Engineer: What surface does this antibody Fv cover on its target, a winged helix-turn-helix domain-containing protein from Enterobacter cloacae?

The target sequence is MQYLLDGIVHYNDESRILTDNKREVELSLATSRLLNALIDANNSQVSRTELLEKVWEEHGLVASDNNLNRNISLLRKALLEFSLEDKIETIPKQGFVLHCQCTRVSTTRNSAYEKFKKICSSHR

The starting heavy and light sequences are VH: EVKLEESGGGLVQPGGSMKLSCAASGFTFSKYSMDWVRQSPEKGLEWVAEIESKHHNYAIHYAESVKGRFTVSRDDSKSSVYLQMNSLRAEDTGIYYCSGYHLHYWGQGTLVTVSA VL: QVVLTQSPGIMSASPGEKVTITCSASSSVNYVYWFQQKPGTSPKLWIYSTSVLASGVPARFRGSGSGTSYSLTISRMEAEDAATYYCQQSDRYPVTFGGGTKLEIK

The predicted pose of the binder on its target:
């Protein structure tokens, strides 16, 4: 699935890449899951409990508030490259909101390049 | 409401110099790159220069046709971007647009005519 | 640099006709942007990221494509759609525009 964030940043949830066609930032798996959960909420608050479940527990991992806080900080740092860091609002003790016009976009059909890239990085 | 307003265009002789200005409002100017794009009947729309935000160290990019002759700059405290044009040539004639927010916003343009 | 070649350069369409304007890139790009320009005005962002209509753009407009081949389609031409349309890429410096397609109403 590809998204356009506020009309300027492309996000591919499979490759976990944010780009404005000039710069790329790759998110870790946990940070990408966090962003996905915030996008899926469509500008609504996602509770800390729901984020812990969606990012870690649903994948058989141990969740902690410290890891959530760390991944929110990492996500803000990644978004800073595109001046979108302030789109994530902390609701104290409750959760987070992503204030973003997130539009689904058609992916490029250059899938041969993406498949080649995956083969090269996943050999062995 | 986003507004971009170019100024400083006019008539100039070949080899002359001119400085264009663009005043911006209605968005957080300091966060985004700013571009100059020109338009002429012969070449259509031609990107000229870009200056990036403070976060990206004000990195500057030029079209090959203007490198060494034009200098782009910005003043975030005045929400303004500038284009210093030197050693002007007839082929530099055109309407010069200021554009921002990844080419989302455009001014109305200012006409530059380079003619003897 | 990436050269964008638009076709046709000029075309006419009657009200209600389907219009297709093409943009061919000299090398693969990820996205193409489309601008509309009417005489005496500046270009306006019309379609961004290949397929996303800008605010206020009528639903009769559609953008599509990938790689080196992109298009702008109007399902039913209206008089207000008469304008020049430009495609644009920012994948690589220098930023480039297509030569434009002047669309006229019959």
């Amino acid at each position: 699935m590809q998204y356009l964030l506020d009309g300027i940043v492309h996000y591919n949830d499979e490759s976990r890449i944010l780009t404005d066609n000039k710069r790329e930032v790759e998110l870790s798996l946990a940070t990408s899951r966090l962003l996905n959960a915030l996008i899926d909420a469509n500008n609504s608050q996602v509770s800390r409990t729901e984020l812990l479940e969606k990012v870690w527990e649903e994948h058989g991992l141990v969740a902690s508030d410290n890891n959530l806080n760390r991944n929110i900080s990492l996500l803000r740092k990644a978004l800073l490259e595109f001046s979108l860091e302030d789109k994530i609002e902390t609701i104290p003790k409750q959760g987070f909101v992503l204030h973003c016009q997130c539009t689904r976009v058609s992916t490029t059909r250059n899938s041969a390049y993406e498949k080649f890239k995956k083969i090269c990085s996943s050999h062995r | 409401e986003v507004k971009l307003e170019e100024s400083g265009g006019g008539l100039v002789q070949p080899g002359g110099s001119m400085k264009l200005s663009c005043a911006a409002s209605g968005f957080t100017f300091s966060k985004y790159s700013m571009d100059w794009v020109r338009q002429s009947p012969e070449k259509g729309l031609e990107w000229v220069a870009e200056i990036e935000s403070k976060h990206h160290n004000y990195a500057i990019h030029y079209a090959e046709s203007v490198k060494g002759r034009f200098t782009v700059s910005r003043d975030d405290s005045k929400s303004s971007v500038y284009l210093q044009m030197n050693s002007l040539r007839a082929e530099d004639t055109g309407i010069y647009y200021c554009s921002g927010y990844h080419l989302h916003y455009w001014g109305q343009g200012t006409l530059v005519t380079v003619s003897a | 640099q990436v050269v964008l070649t638009q076709s046709p350069g000029i075309m006419s369409a009657s009200p209600g006709e389907k219009v297709t304007i093409t943009c061919s890139a000299s090398s693969s790009v990820n996205y193409v942007y489309w601008f509309q320009q009417k005489p005496g005005t500046s270009p306006k962002l019309w379609i961004y990221s290949t397929s996303v209509l800008a605010s206020g753009v009528p639903a009769r407009f559609r953008g599509s494509g990938s790689g080196t081949s992109y298009s702008l389609t109007i399902s039913r031409m209206e008089a207000e759609d008469a304008a020049t349309y430009y495609c644009q890429q920012s994948d690589r410096y220098p930023v480039t525009f297509g030569g434009g397609t002047k669309l006229e109403i019959k």

Analyst: It covers strands and loops around target Ile8 and His10, a loop bearing Asp20, Lys22 and Arg23, and a largely helical stretch from Leu80 to Asp86. Numbering is sequential along each chain. All structures and binding effects here are computed predictions, not measurements.

Engineer: What do heavy p.His55Tyr and heavy p.Leu103Phe together do to predicted affinity?

Analyst: They lower it. In CDR-H2, heavy His55 rests against target Leu80 and Glu81 and hydrogen bonds to Glu81; the tyrosine keeps only Leu80. Heavy 103 makes no lasting contact as either residue. Losing Glu81 may matter, but the pair cannot establish that. The start remains the running best.

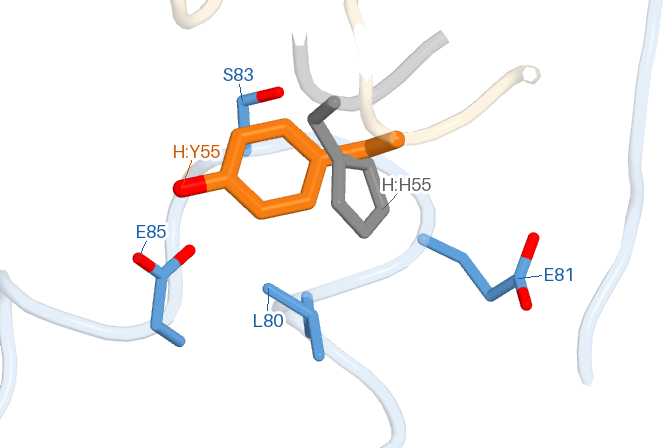
Heavy p.His55Tyr near target Leu80, Glu81, Ser83 and Glu85, with the old side chain gray, the new one orange and target residues blue. Dashes in these pictures mark polar contacts in a single prediction; the text counts only contacts that most of the models share.

Engineer: Which direction does modelled binding move with light p.Tyr33Glu, p.Ser49Gly and p.Ser51Tyr?

Analyst: Downward. Originally, light Ser49 hydrogen bonds to target His10, while light Tyr33 and Ser51 graze target His10 and Ser106, respectively. This variant cannot be placed reliably on the target, so its contacts offer no explanation.

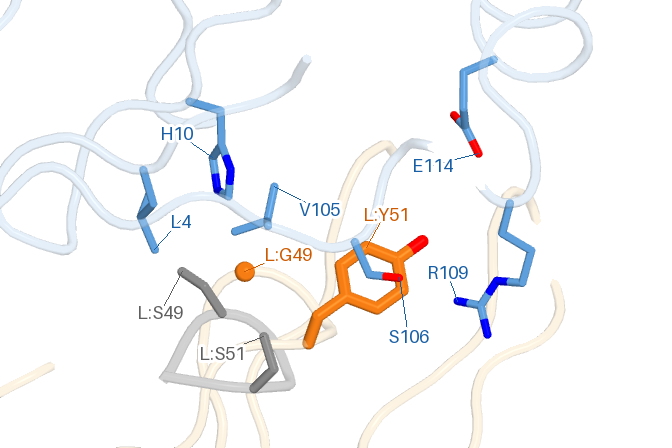
Light p.Ser49Gly and p.Ser51Tyr near target Leu4, His10, Ser106 and Arg109.

Engineer: Does heavy p.His55Tyr alone lose or gain predicted affinity relative to the running best?

Analyst: It loses a great deal. The histidine's contacts with target Leu80 and Glu81 give way to an uncertain binding pose. Tyrosine is poorly tolerated in this starting background, though the cause is unclear.

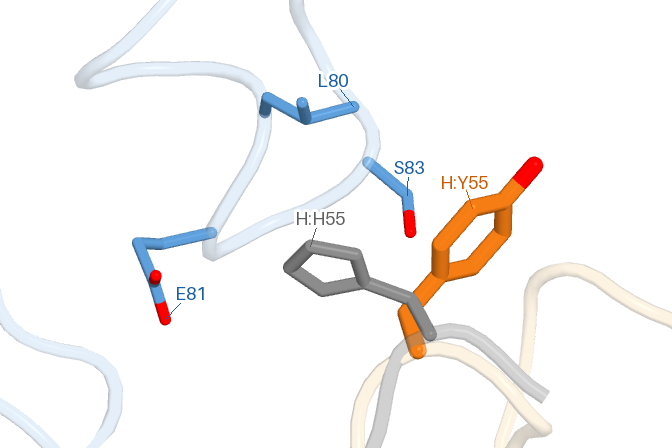
Heavy p.His55Tyr beside target Leu80, Glu81 and Ser83.

Engineer: What does light p.Ser28Asp do to computed affinity?

Analyst: Nothing meaningful. This CDR-L1 serine has no stable target contact, and aspartate only brushes target Ala112. The position is probably too peripheral for the added charge to matter, and serine stays.

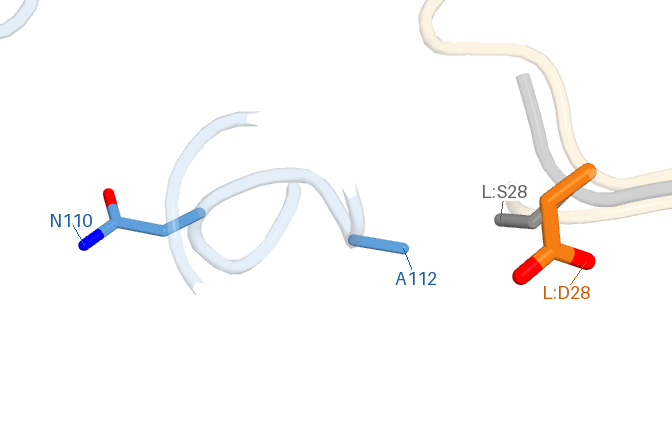
Light p.Ser28Asp near target Asn110 and Ala112.

Engineer: Which way does predicted binding move with light p.Tyr33Gln?

Analyst: Downward. Light Tyr33 only skims target His10, and glutamine makes no lasting contact. So small a difference explains little; the ring may instead support neighboring binder loops.

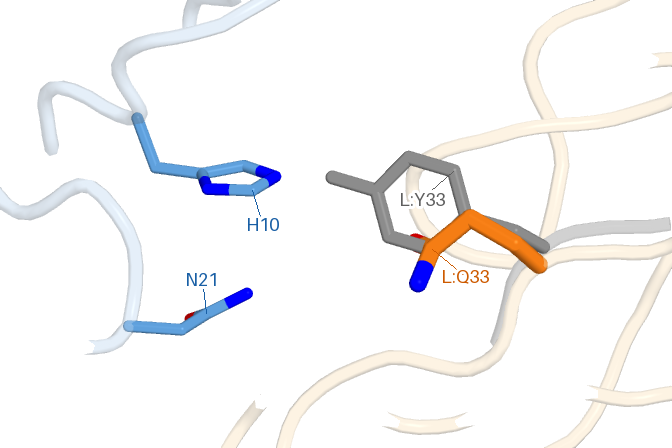
Light p.Tyr33Gln near target His10 and Asn21.

Engineer: Does the variant with light p.Ser28Leu, p.Asn30His and p.Tyr48Trp lose or gain modelled affinity?

Analyst: Neither, so it is set aside. Light Leu28 brushes target Ala112 and Tyr113. Light His30 turns a faint contact with target Asn21 into a hydrogen bond and packs against target Tyr113. In the framework, light Trp48 keeps target Leu4 and Gly7 and adds Asp6 and Gln101. However, heavy Lys31 stops packing against target Ser83, and light Ser49 against target His10. Gains and losses may cancel.

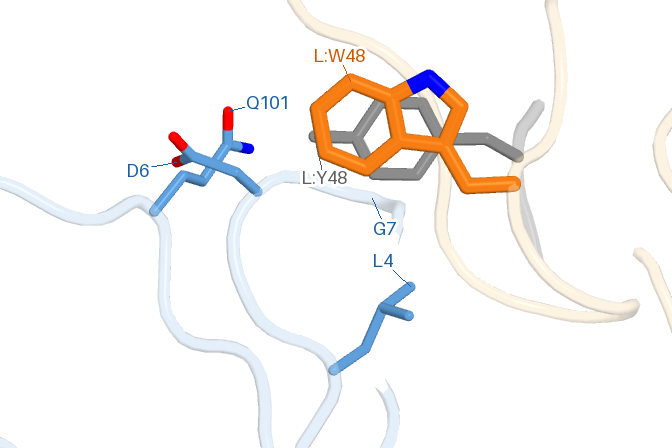
Light p.Tyr48Trp with target Leu4, Asp6, Gly7 and Gln101.

Engineer: What do heavy p.Ser53Arg, heavy p.His102Tyr and light p.Val95Tyr do to predicted affinity?

Analyst: They raise it, and all three enter the running best. Heavy Ser53 has no steady partner, whereas the long arginine reaches target Ser83, packing and hydrogen bonding there, and also bonds to the target Leu80 backbone. In CDR-H3, heavy Tyr102 keeps the histidine's packing against target Ile8 and Asp20 and adds a hydrogen bond to Asp20. Light Tyr95 just reaches target Lys22. The new bonds plausibly help, but no single change can take the credit.

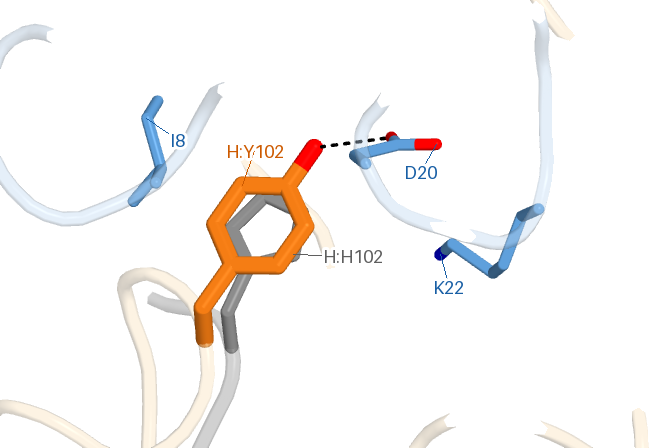
Heavy p.His102Tyr with target Ile8, Asp20 and Lys22.

Engineer: From there, where does computed binding move with heavy p.Tyr102Arg?

Analyst: Nowhere; it stays about level, and tyrosine remains. Arginine still lies against target Ile8 and Asp20 and replaces the hydrogen bond to Asp20 with a salt bridge. It also brings positive charge close to target Lys22 and Arg23, so repulsion may offset the attraction.

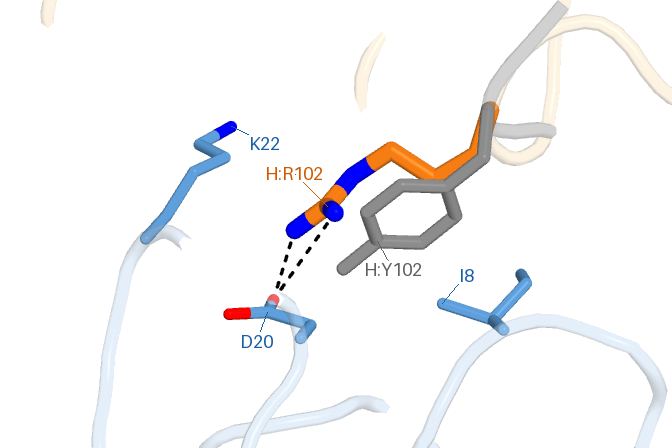
Heavy p.Tyr102Arg with target Ile8, Asp20 and Lys22.

Engineer: Does heavy p.His55Tyr with light p.Ser90Thr lose or gain predicted affinity against the running best?

Analyst: It gains, and both changes are kept. Heavy Tyr55 now packs against both target Leu80 and Glu81, though without the histidine's hydrogen bond. Light 90 only grazes target Asn21 as either residue, but light Asn30 gains packing and light Tyr31 a hydrogen bond there, while the latter lets go of target Gln2. Heavy Ser33 gains a bond to target Lys22. Since heavy Tyr55 fares badly earlier, context seems decisive, perhaps through nearby heavy Arg53 or through light Thr90.

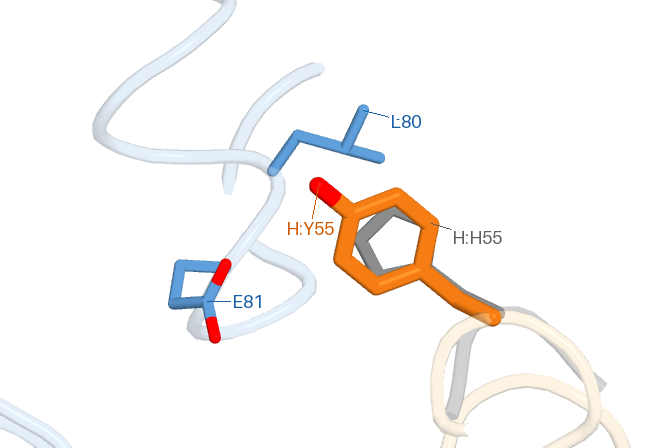
Heavy p.His55Tyr with target Leu80 and Glu81.

Engineer: What do light p.Tyr31Arg and p.Tyr93Glu do to modelled affinity?

Analyst: They lower it. Light Arg31 hydrogen bonds to target His10 and Asn21 but lacks the tyrosine's packing against Asn21, and light Asn30 loses its hold on that residue too. Light Glu93, like the tyrosine, hardly meets target Lys22, so its charge earns no salt bridge. A looser fit around target Asn21 may be the cost.

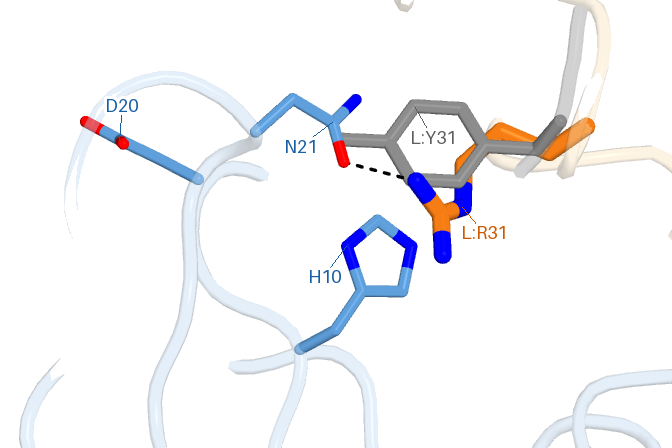
Light p.Tyr31Arg with target His10, Asp20 and Asn21.

Engineer: Which direction does predicted binding take with light p.Asn30Glu, p.Tyr31Phe and p.Tyr33His?

Analyst: Downward. Light Glu30 packs against target Asn21 and Arg109, and light Phe31 against target His10 and Asn21, but both positions lose their hydrogen bonds to Asn21. Light His33 drops the tyrosine's faint contact with target Gly7. The missing bonds are a plausible cause, although replacing light Tyr33 is also costly in the earlier glutamine variant.

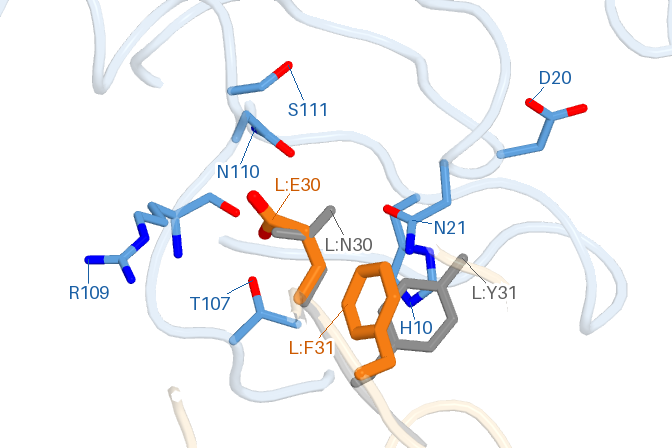
Light p.Asn30Glu and p.Tyr31Phe near target His10, Asn21 and Arg109.

Engineer: Does heavy p.Arg53Lys lose or gain computed affinity?

Analyst: It loses. In the running best, arginine hydrogen bonds to the target Leu80 and Glu81 backbones and to Ser83, against which it also packs. Lysine keeps the Glu81 and Ser83 bonds but gives up Leu80 and the packing. With charge unchanged, arginine's broad, flat tip and extra hydrogen bond donors appear to make the difference.

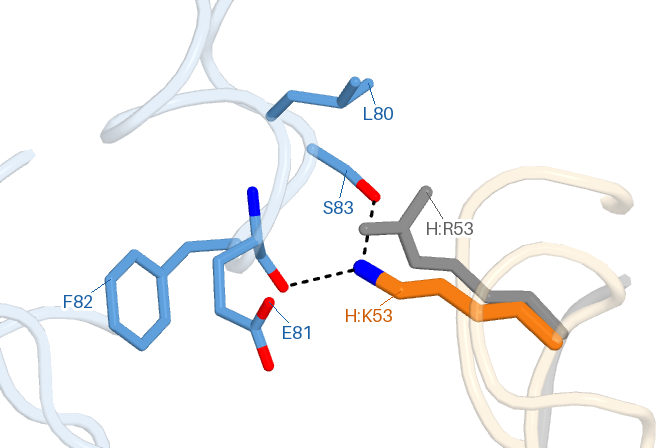
Heavy p.Arg53Lys with target Leu80, Glu81, Phe82 and Ser83.

Engineer: What do heavy p.Glu52Trp, heavy p.Tyr102Met and light p.Tyr95Asp do to predicted affinity?

Analyst: They lower it sharply. Heavy Trp52 lies against target Lys22 and Arg23 but cannot keep the glutamate's salt bridge to Arg23. Heavy Met102 retains target Ile8 and loses Asp20. Light Asp95 turns a glancing contact with target Lys22 into a salt bridge, while heavy Glu50 loses its own bridge to that lysine. Together, the changes seem to dismantle the polar network around this loop.

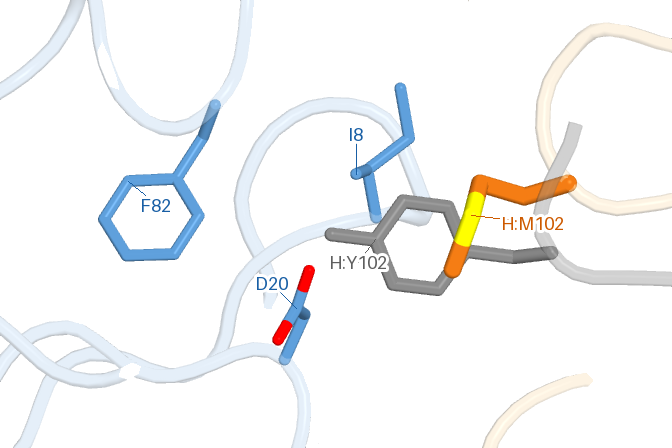
Heavy p.Tyr102Met with target Ile8, Asp20 and Phe82.

Engineer: Which way does modelled binding move with heavy p.Ser33Phe?

Analyst: Upward, and this becomes the running best. The CDR-H1 serine's hydrogen bond to target Lys22 gives way to ring packing. That lysine also gains a salt bridge from heavy Glu52 and a hydrogen bond from light Tyr93, although light Val52 loses target Leu4 and Thr103. The ring may hold the flexible lysine where polar partners can reach its tip.

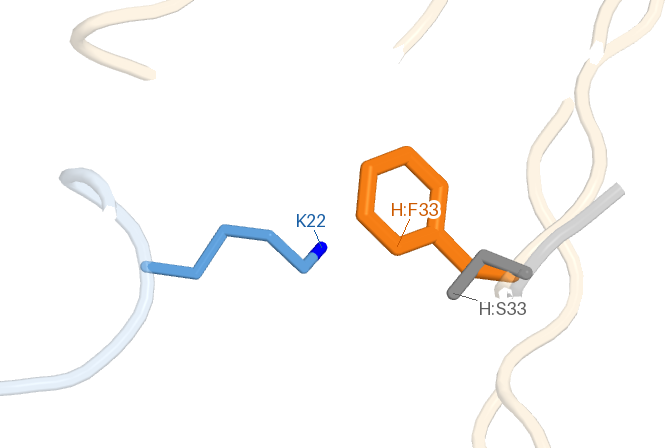
Heavy p.Ser33Phe with target Lys22.

Engineer: Does light p.Ser49Gln lose or gain predicted affinity relative to the running best?

Analyst: It loses. Glutamine keeps this CDR-L2 serine's hydrogen bond to target His10 and adds packing. Elsewhere, however, heavy His104 loses target Gly7 and heavy Tyr32 loses target Ser83. The longer side chain may shift the whole antibody, improving light chain contacts at the heavy chain's expense.

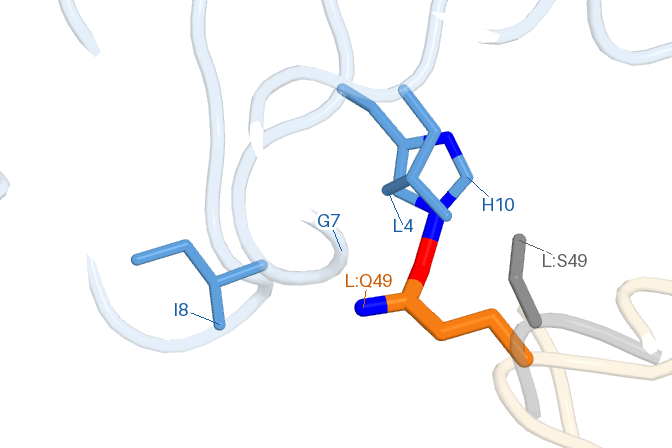
Light p.Ser49Gln with target Leu4, Gly7, Ile8 and His10.

Engineer: What do heavy p.Tyr32Ala, p.Glu52Lys and p.Tyr101Lys do to computed affinity?

Analyst: They lower it greatly, and no dependable pose emerges. In the running best, heavy Tyr32 rests against target Ser83, heavy Glu52 pairs with target Lys22 and Arg23, and heavy Tyr101 covers target Ile8 and bonds to the Asp6 backbone. Removing these rings and reversing a charge beside basic residues could each hurt, but their effects cannot be separated.

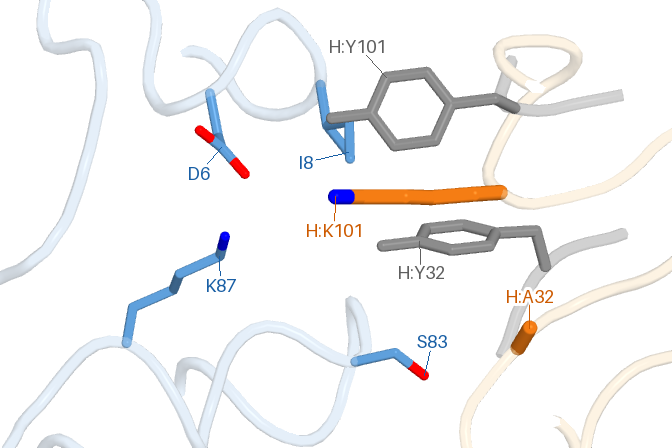
Heavy p.Tyr101Lys and p.Tyr32Ala near target Asp6, Ile8, Ser83 and Lys87.

Engineer: Which design is best overall?

Analyst: The one carrying heavy p.Ser33Phe, p.Ser53Arg, p.His55Tyr and p.His102Tyr, with light p.Ser90Thr and p.Val95Tyr. It is predicted to bind far better than the start, with a confidently modelled interface in which heavy Tyr55 also hydrogen bonds to target Glu81.

Its sequences are VH: EVKLEESGGGLVQPGGSMKLSCAASGFTFSKYFMDWVRQSPEKGLEWVAEIERKYHNYAIHYAESVKGRFTVSRDDSKSSVYLQMNSLRAEDTGIYYCSGYYLHYWGQGTLVTVSA VL: QVVLTQSPGIMSASPGEKVTITCSASSSVNYVYWFQQKPGTSPKLWIYSTSVLASGVPARFRGSGSGTSYSLTISRMEAEDAATYYCQQTDRYPYTFGGGTKLEIK

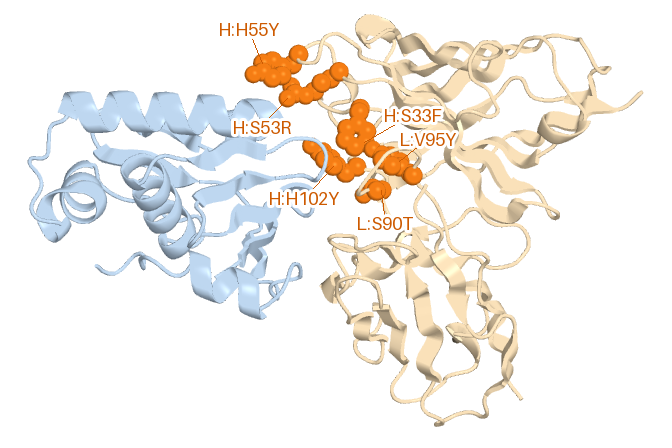
The final complex, with the target pale blue, the binder pale orange and side chains that differ from the start as orange spheres.

Engineer: What does this target want from a binder?

Analyst: Around target Lys22 and Arg23, the predictions favor acidic heavy Glu50 and Glu52, with heavy Phe33 against the lysine. From target Leu80 to Asp86, they favor heavy Arg53 bonding to backbone and Ser83, supported by heavy Lys31 and Tyr32; heavy Tyr55 suits only the later background. Target Ile8 takes the rings of heavy Tyr101 and Tyr102, the latter also bonding to target Asp20, where arginine does about as well. Target Asn21 and His10 suit the hydrogen bonding side chains of light Asn30, Tyr31 and the small Ser49.

The predictions argue against lysine at heavy 53, glutamine at light 49 and replacing light Tyr33. Less certainly, since those changes come in groups, they discourage removing the acid at heavy 52 or giving up the bonds to target Asn21 and Asp20.